User: The target is a DUF7480 domain-containing protein from Enterobacterales, possibly just one domain of it.

Target sequence: MRKYLLAAAVFLLAGCPGPGDRMVPRQSADVVTKGHSVCVVSPLGSEERITAVQINEEQGNALHKTFDDAPVYVARGDCLPVFGFTFSPGKKYSVAYDVKSDSYSSHLVTTEFSTAENASGVISIQPLN

Starting nanobody: EVQLVESGGGLVQPGGSLRLSCAASGFNFGMSFMSWVRQAPGKGLEWVAVIANENFLSDYVDSVKGRFTISRDNAKKSLYLQMNSLRAEDTAVYYCAREDFRGGSDYDDGNFVRGQGTLVTVSS

A model of the two together, with the target as the first chain:
Amino acid sequence: MRKYLLAAAVFLLAGCPGPGDRMVPRQSADVVTKGHSVCVVSPLGSEERITAVQINEEQGNALHKTFDDAPVYVARGDCLPVFGFTFSPGKKYSVAYDVKSDSYSSHLVTTEFSTAENASGVISIQPLN
Amino acid sequence: EVQLVESGGGLVQPGGSLRLSCAASGFNFGMSFMSWVRQAPGKGLEWVAVIANENFLSDYVDSVKGRFTISRDNAKKSLYLQMNSLRAEDTAVYYCAREDFRGGSDYDDGNFVRGQGTLVTVSS
Repeated sequence: MRKYLLAAAVFLLAGCPGPGDRMVPRQSADVVTKGHSVCVVSPLGSEERITAVQINEEQGNALHKTFDDAPVYVARGDCLPVFGFTFSPGKKYSVAYDVKSDSYSSHLVTTEFSTAENASGVISIQPLN
Repeated sequence: EVQLVESGGGLVQPGGSLRLSCAASGFNFGMSFMSWVRQAPGKGLEWVAVIANENFLSDYVDSVKGRFTISRDNAKKSLYLQMNSLRAEDTAVYYCAREDFRGGSDYDDGNFVRGQGTLVTVSS
């Protein structure tokens, strides 16, 4: 019921809070493969920038990085930076970015996914079950 | 099975503080993003705060920024909400929530797991 078909039926809810609606401090991002790499697809608007990232591998490596003094803009559809983090096949990951805007409230952009290898030995993305 | 049990609600005067707790079980808590949501009388659900899987990245709805702090203890599988400078408009049932969705795409509003809630009443 929250797909774009709902947006046509509920124009007053698209893009603006209303009575009984609340801003969500979290936005989900899509994840795809690009070559041998994991790509977290930017959902960012033109005024939005990331200022921190957290990446966690289940029972494995983690990355915590802040860059408030060097915020990064990433066009919608481009890959969000992972700052040298290496993803492995057969693992579960959680990724979060802190997103700031001059015009809008901050929020997190997040994703959770699992990885595997395809037949060519290249990393692939599996949705969490 | 996934279970979330909230506690720590009560009656408090404006300007007061409460600390809510949530005990989680039945899922990999340390790899999950967690939220507090609330429902004021006669209103819909409102996301209050979100925290990634560690005490590093979190965010809040504007009306509570600077007053509320979300945190977690992964060893105890517990989520917390420290609420300071409480106001009458903070009166609500507060729920600990984990969103039950796949891959960060579209999802139904009913696609999250929450507990029974804990009532916070802010009144003179």

Where is the site?

Reply: It spans target strands carrying Gln54, Ala96 and Leu108, plus nearby loops. All structures and binding effects here are computed, not measured. Numbering runs sequentially along each chain, with no antibody scheme. Each design mutates the template, the best nanobody so far.

User: What does Phe56Val do in CDR2?

Reply: Phe56 rests against target Gln54, His64, Lys65 and Thr66. Predicted binding is reduced. Valine reaches only His64, and neighbouring binder residues lose hydrogen bonds, so it seems too small for this patch.

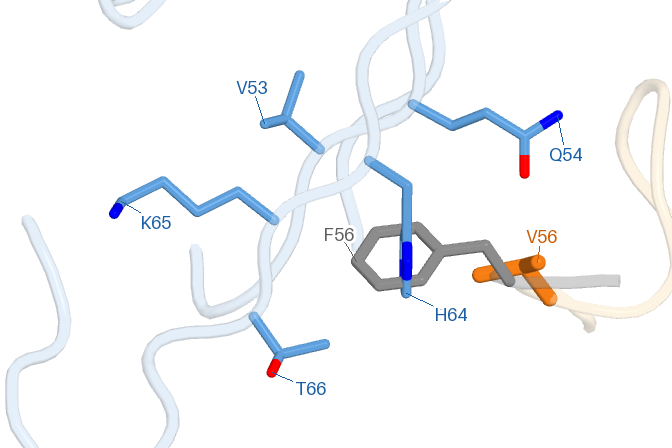
Phe56Val, with the old side chain gray, the new orange, and target residues including Gln54 and His64 blue. These views use one predicted model apiece and draw its polar contacts as dashes; the discussion ignores those that don't recur across predictions.

User: And Tyr107Trp in CDR3?

Reply: Tyr107 grazes target Arg26. Predicted binding is essentially unchanged, and the template stays. Tryptophan finds no lasting contact, suggesting a peripheral position.

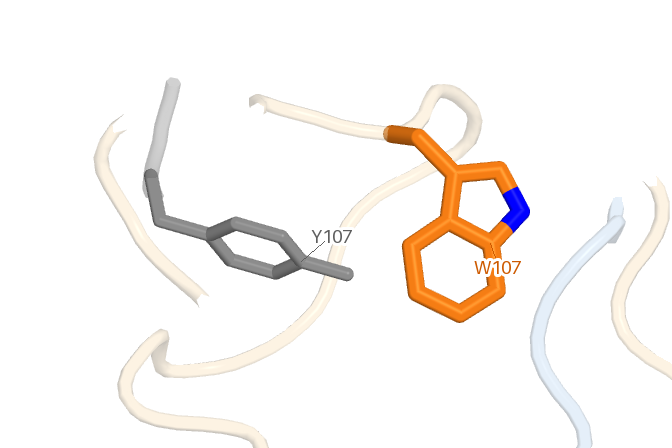
Tyr107Trp, with the old binder overlaid on the new pose and no target residue close enough to draw.

User: What about Met31Asn in CDR1?

Reply: Met31 lies against target Glu58 and Tyr93, and its backbone hydrogen-bonds to Ser94. This design ranks far lower. It has no reliable placement on the target, perhaps because short, polar asparagine cannot replace methionine's packing.

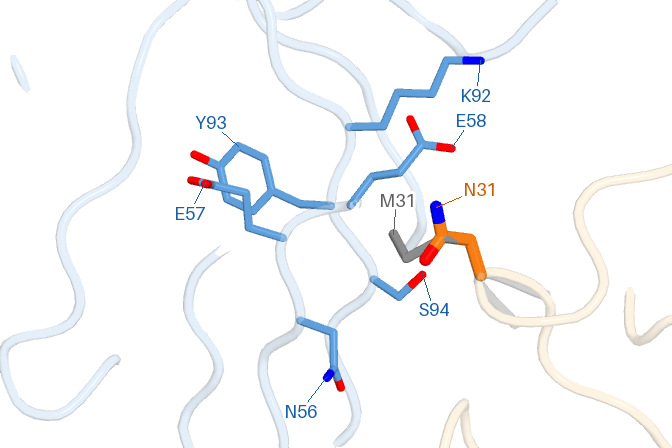
Met31Asn overlaid on the earlier pose, near target Glu58, Tyr93 and Ser94.

User: How does Arg102Ile fare?

Reply: Arg102, in CDR3, only brushes target Leu128. The predicted effect is strongly negative. No dependable binding arrangement emerges, which that faint contact does not explain.

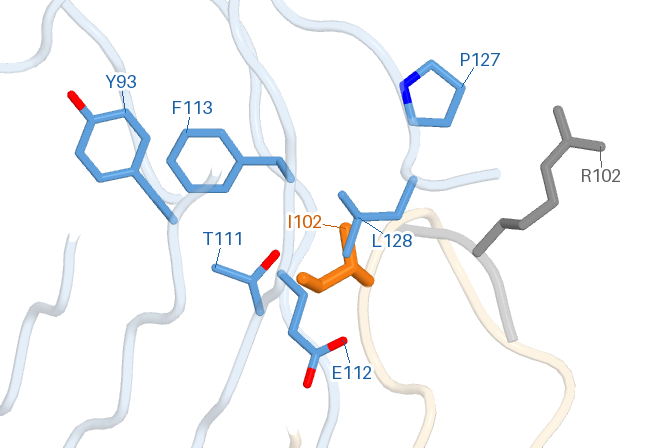
Arg102Ile overlaid on the earlier pose, near target Glu112 and Leu128.

User: What about Asp59His/Gly103His/Asp106Glu?

Reply: In CDR2, Asp59 hydrogen-bonds to target Ser106 and the His107 backbone, close to the target's negative Asp98. In CDR3, Gly103 skims target Thr111 and Glu112, while Asp106 has no stable contact. Predicted binding is improved, and this becomes the template.

The binder shifts, with His59 hydrogen-bonding to target Asp98 and touching Pro25, Ser106, His107 and Leu108. The other new residues make no lasting contact. Relief of charge repulsion is plausible, but this design alone cannot assign credit.

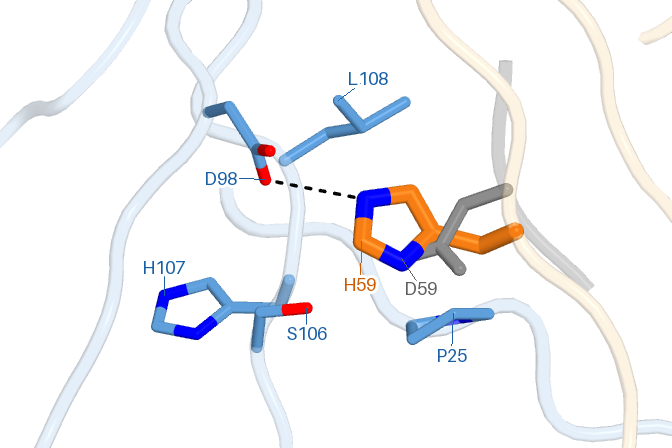
Asp59His beside target Asp98, Ser106 and His107.

User: And Phe112Ile in CDR3?

Reply: Phe112 has no persistent target contact. The mutation is expected to hurt. Isoleucine has none either, but the pose moves and binder His59 leaves target Pro25. The ring may support the loop's shape.

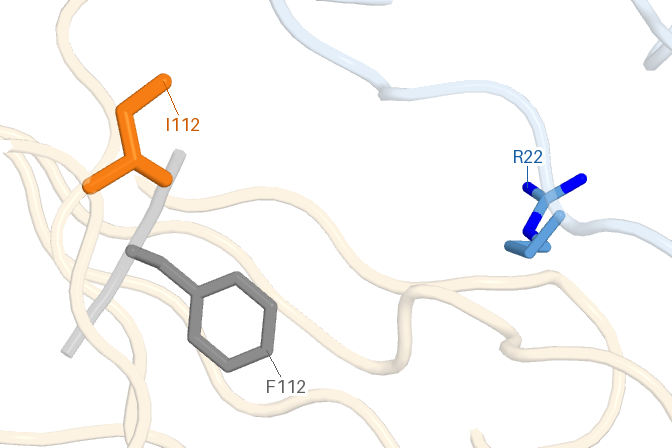
Phe112Ile with target Arg22.

User: What happens with Asn53Gly in CDR2?

Reply: Asn53 touches target Asn56 and hydrogen-bonds to Ser94. The design is inferior by the score. In an altered pose, glycine hardly reaches target Gln54 and Asn56. This polar patch probably favors a side chain that can hydrogen-bond.

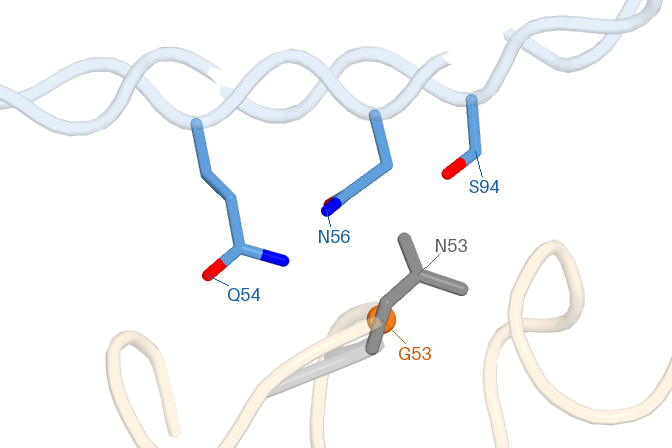
Asn53Gly near target Gln54, Asn56 and Ser94.

User: What about the reversal His59Asp?

Reply: His59 hydrogen-bonds to target Asp98 and lies along Ser106 through Leu108. The reversal ranks lower. Aspartate regains its earlier hydrogen bonds but again faces target Asp98. This isolates a contribution from His59, probably because it replaces repulsion with a hydrogen bond.

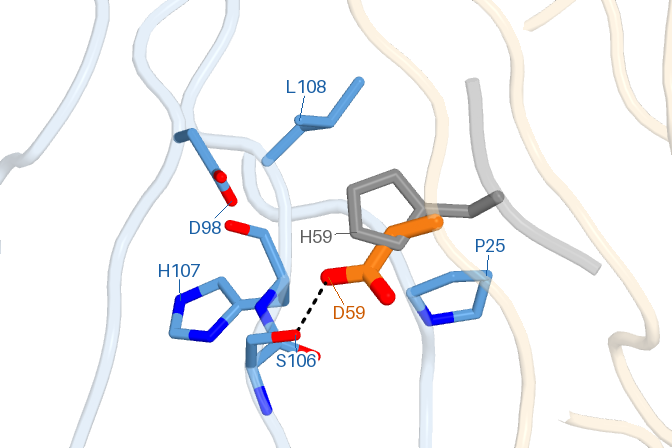
His59Asp beside target Asp98, Ser106 and His107.

User: And His103Asp?

Reply: His103 has no regular partner on the target. The predicted effect is negative. Aspartate also has none, though the binder moves and its Asn53 switches its hydrogen bond from target Ser94 to Gln54. Direct contacts leave the result unexplained.

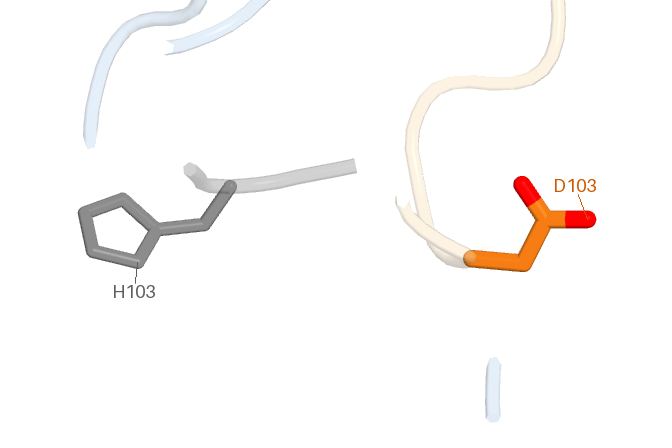
His103Asp, with the old binder overlaid on the new pose and no target residue close enough to draw.

User: What does Leu57Arg do in CDR2?

Reply: Leu57 nestles against target Gln54, Ala96 and Leu108. Predicted binding is greatly reduced. Arginine forms salt bridges with target Asp68 and Asp98, but the pose changes and binder Asn53 and Glu54 lose hydrogen bonds. Charge pairing apparently cannot make up for leucine's hydrophobic fit.

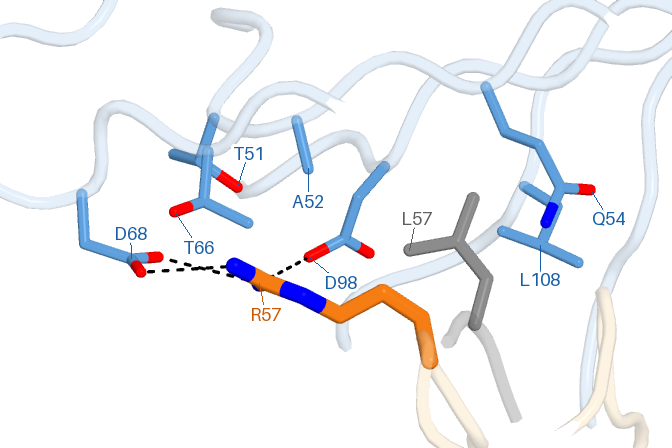
Leu57Arg among target Ala52, Asp68, Asp98 and Leu108.

User: How about Phe112Tyr?

Reply: Phe112 lacks a steady target partner. The design ranks about level, so the template stays. Tyrosine meets target Arg22 without evident benefit. Given the isoleucine result, the aromatic ring may be what matters.

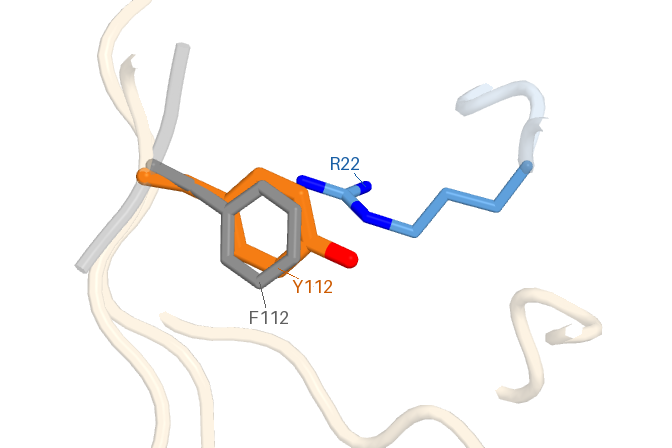
Phe112Tyr with target Arg22.

User: And Leu57Val?

Reply: Leu57 contacts target Gln54, Ala96 and Leu108. This design ranks lower. Valine keeps only Gln54, and although hydrophobic, it is probably too short to reach the others.

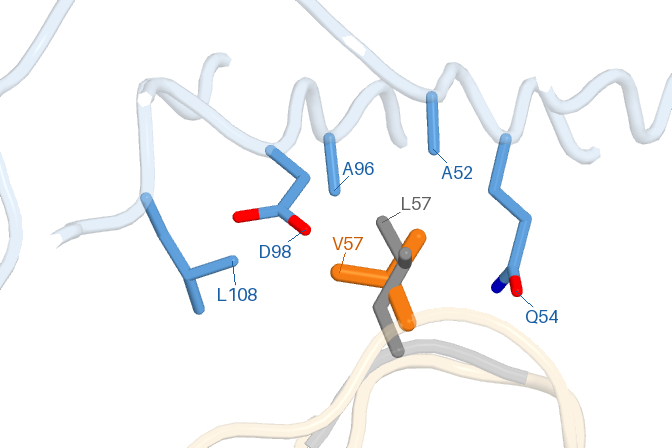
Leu57Val near target Gln54, Ala96 and Leu108.

User: What about Leu57Phe?

Reply: Starting from those same leucine contacts, the mutation is expected to hurt badly. Phenylalanine retains them and adds target Ala52, Val53, Tyr97 and Asp98. Contacts alone do not explain the drop, though the rigid ring may crowd a space suited to leucine.

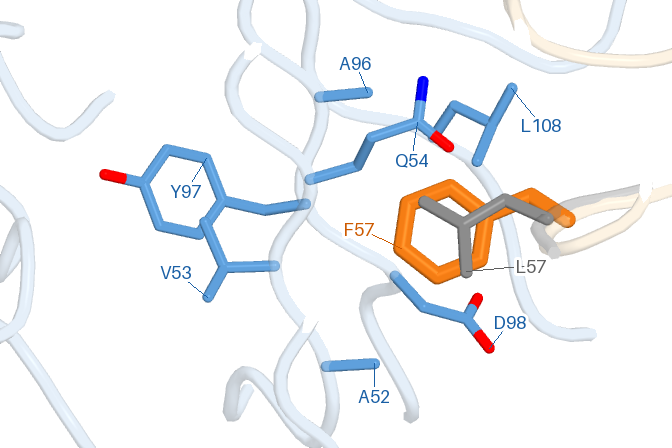
Leu57Phe among target Ala52, Gln54, Ala96 and Asp98.

User: How does Phe101Trp fare in CDR3?

Reply: Phe101 leans on target Val24 and Arg26. Predicted binding is reduced. Tryptophan instead meets target Glu112 and Leu128, and binder Asn53 loses its bond to target Ser94. The larger ring may force a less favorable pose.

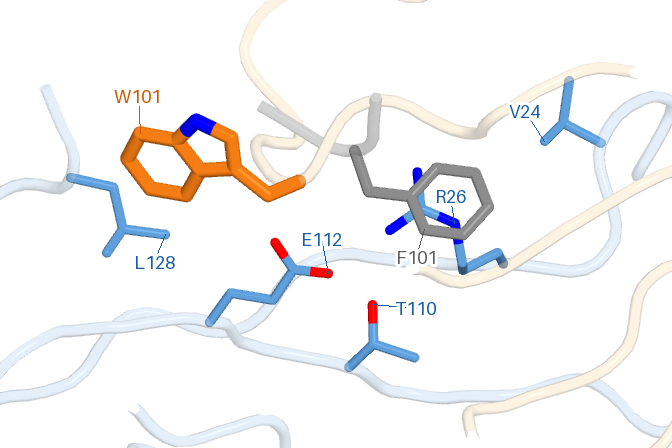
Phe101Trp with target Val24, Arg26, Glu112 and Leu128.

User: What about Met31Thr/Ser35Asp/Glu99Gly?

Reply: In CDR1, Met31 touches target Glu58 and Tyr93, and Ser35 grazes target Arg22, which forms a salt bridge with CDR3's Glu99. The combination is far inferior by the score.

Thr31 loses target Tyr93. Asp35 forms a salt bridge with target Arg26, to which the Gly99 backbone also hydrogen-bonds. Lost methionine packing would fit the Met31Asn result, but the mutations' effects cannot be separated.

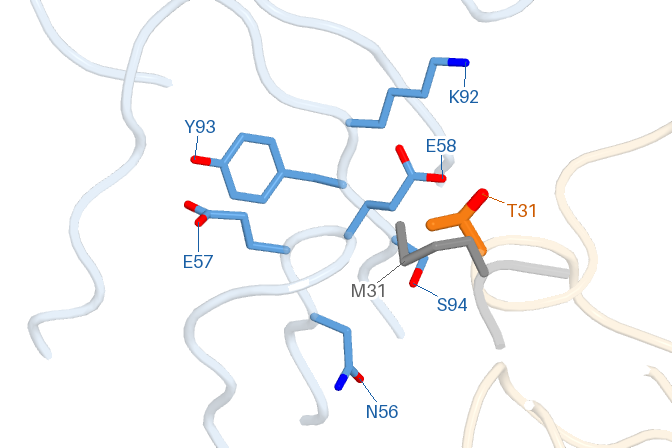
Met31Thr near target Glu58, Tyr93 and Ser94.

User: And Asn53Gly/His59Asp/Tyr107Trp?

Reply: Asn53 and His59 hydrogen-bond to target Ser94 and Asp98 respectively, while Tyr107 has no lasting contact. The predicted effect is negative. Gly53 skims target Gln54, Asp59 faces a like charge again, and Trp107 brushes target Arg22. The first two mutations each rank lower alone, so they probably contribute here.

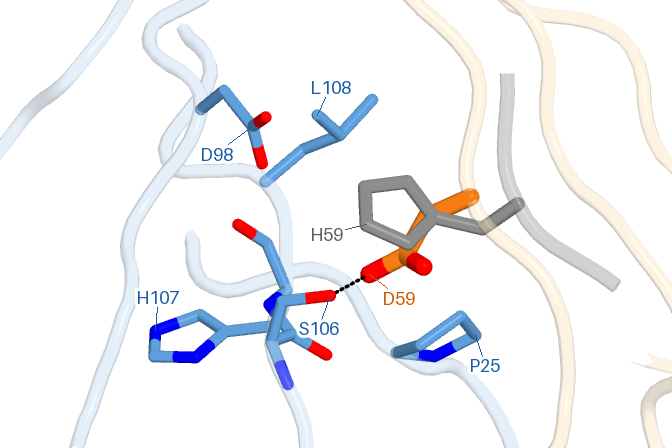
His59Asp with target Asp98, Ser106, His107 and Leu108.

User: What does Phe56Asn do?

Reply: Phe56 covers target Ala52, Gln54, His64, Lys65 and Thr66. The design ranks lower. Asparagine hydrogen-bonds to target Gln54 and touches His64, leaving the rest. As with valine, losing the ring's broad coverage is the likely cost.

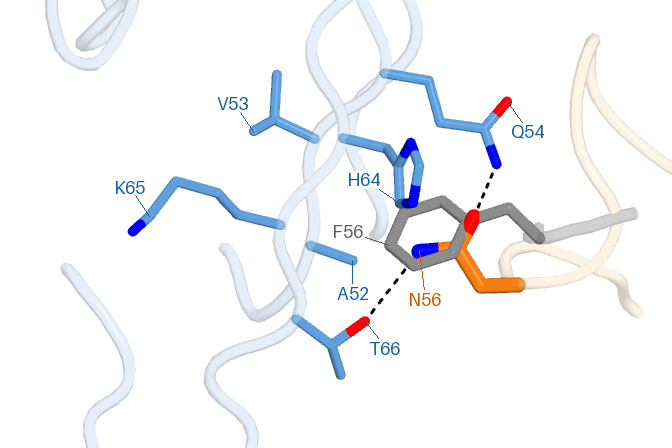
Phe56Asn beside target Gln54, His64, Lys65 and Thr66.

User: How about Phe33Thr in CDR1?

Reply: Phe33 sits against target Ala96 and Thr110. Predicted binding is improved, making this the template. Threonine touches target Arg26 and hydrogen-bonds to Glu112 through both side chain and backbone. As the binder resettles, its Met31 regains the backbone bond to target Ser94. A small hydroxyl-bearing residue probably suits these charged neighbours better than a bulky ring.

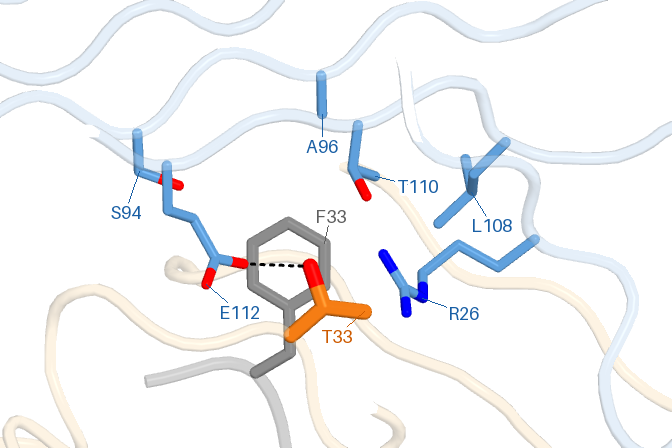
Phe33Thr among target Arg26, Ala96, Thr110 and Glu112.

User: Which design ranks highest overall?

Reply: The one carrying Phe33Thr/Asp59His/Gly103His/Asp106Glu. It ranks far higher than the start, and its interface is predicted with confidence.

Final sequence: EVQLVESGGGLVQPGGSLRLSCAASGFNFGMSTMSWVRQAPGKGLEWVAVIANENFLSHYVDSVKGRFTISRDNAKKSLYLQMNSLRAEDTAVYYCAREDFRHGSEYDDGNFVRGQGTLVTVSS

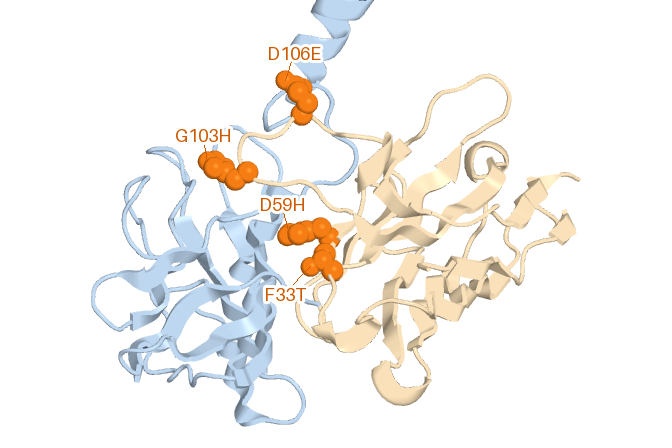
The whole final complex, with the target pale blue, the binder pale orange, and side chains that differ from the start as orange spheres.

User: What does this target want from a binder?

Reply: The predictions favor a CDR2 that combines well-fitted packing with polar partners. That means a broad ring at binder position 56, leucine at 57 against target Ala96 and Leu108, asparagine at 53 bonding to target Gln54 and Ser94, and histidine at 59 facing target Asp98.

In CDR1, they favor methionine at 31 against target Tyr93 and threonine at 33 beside target Glu112. Binder Trp47 also covers target Met23 through Pro25, and binder Glu99 pairs with target Arg26, though no single mutation tests either.

They disfavor aspartate at binder position 59, smaller residues at 31, 53 or 56, and a shorter, bulkier or positively charged replacement at 57. In CDR3, they favor keeping Phe101, Arg102, His103 over aspartate, and an aromatic residue at 112, even where direct contact is scant.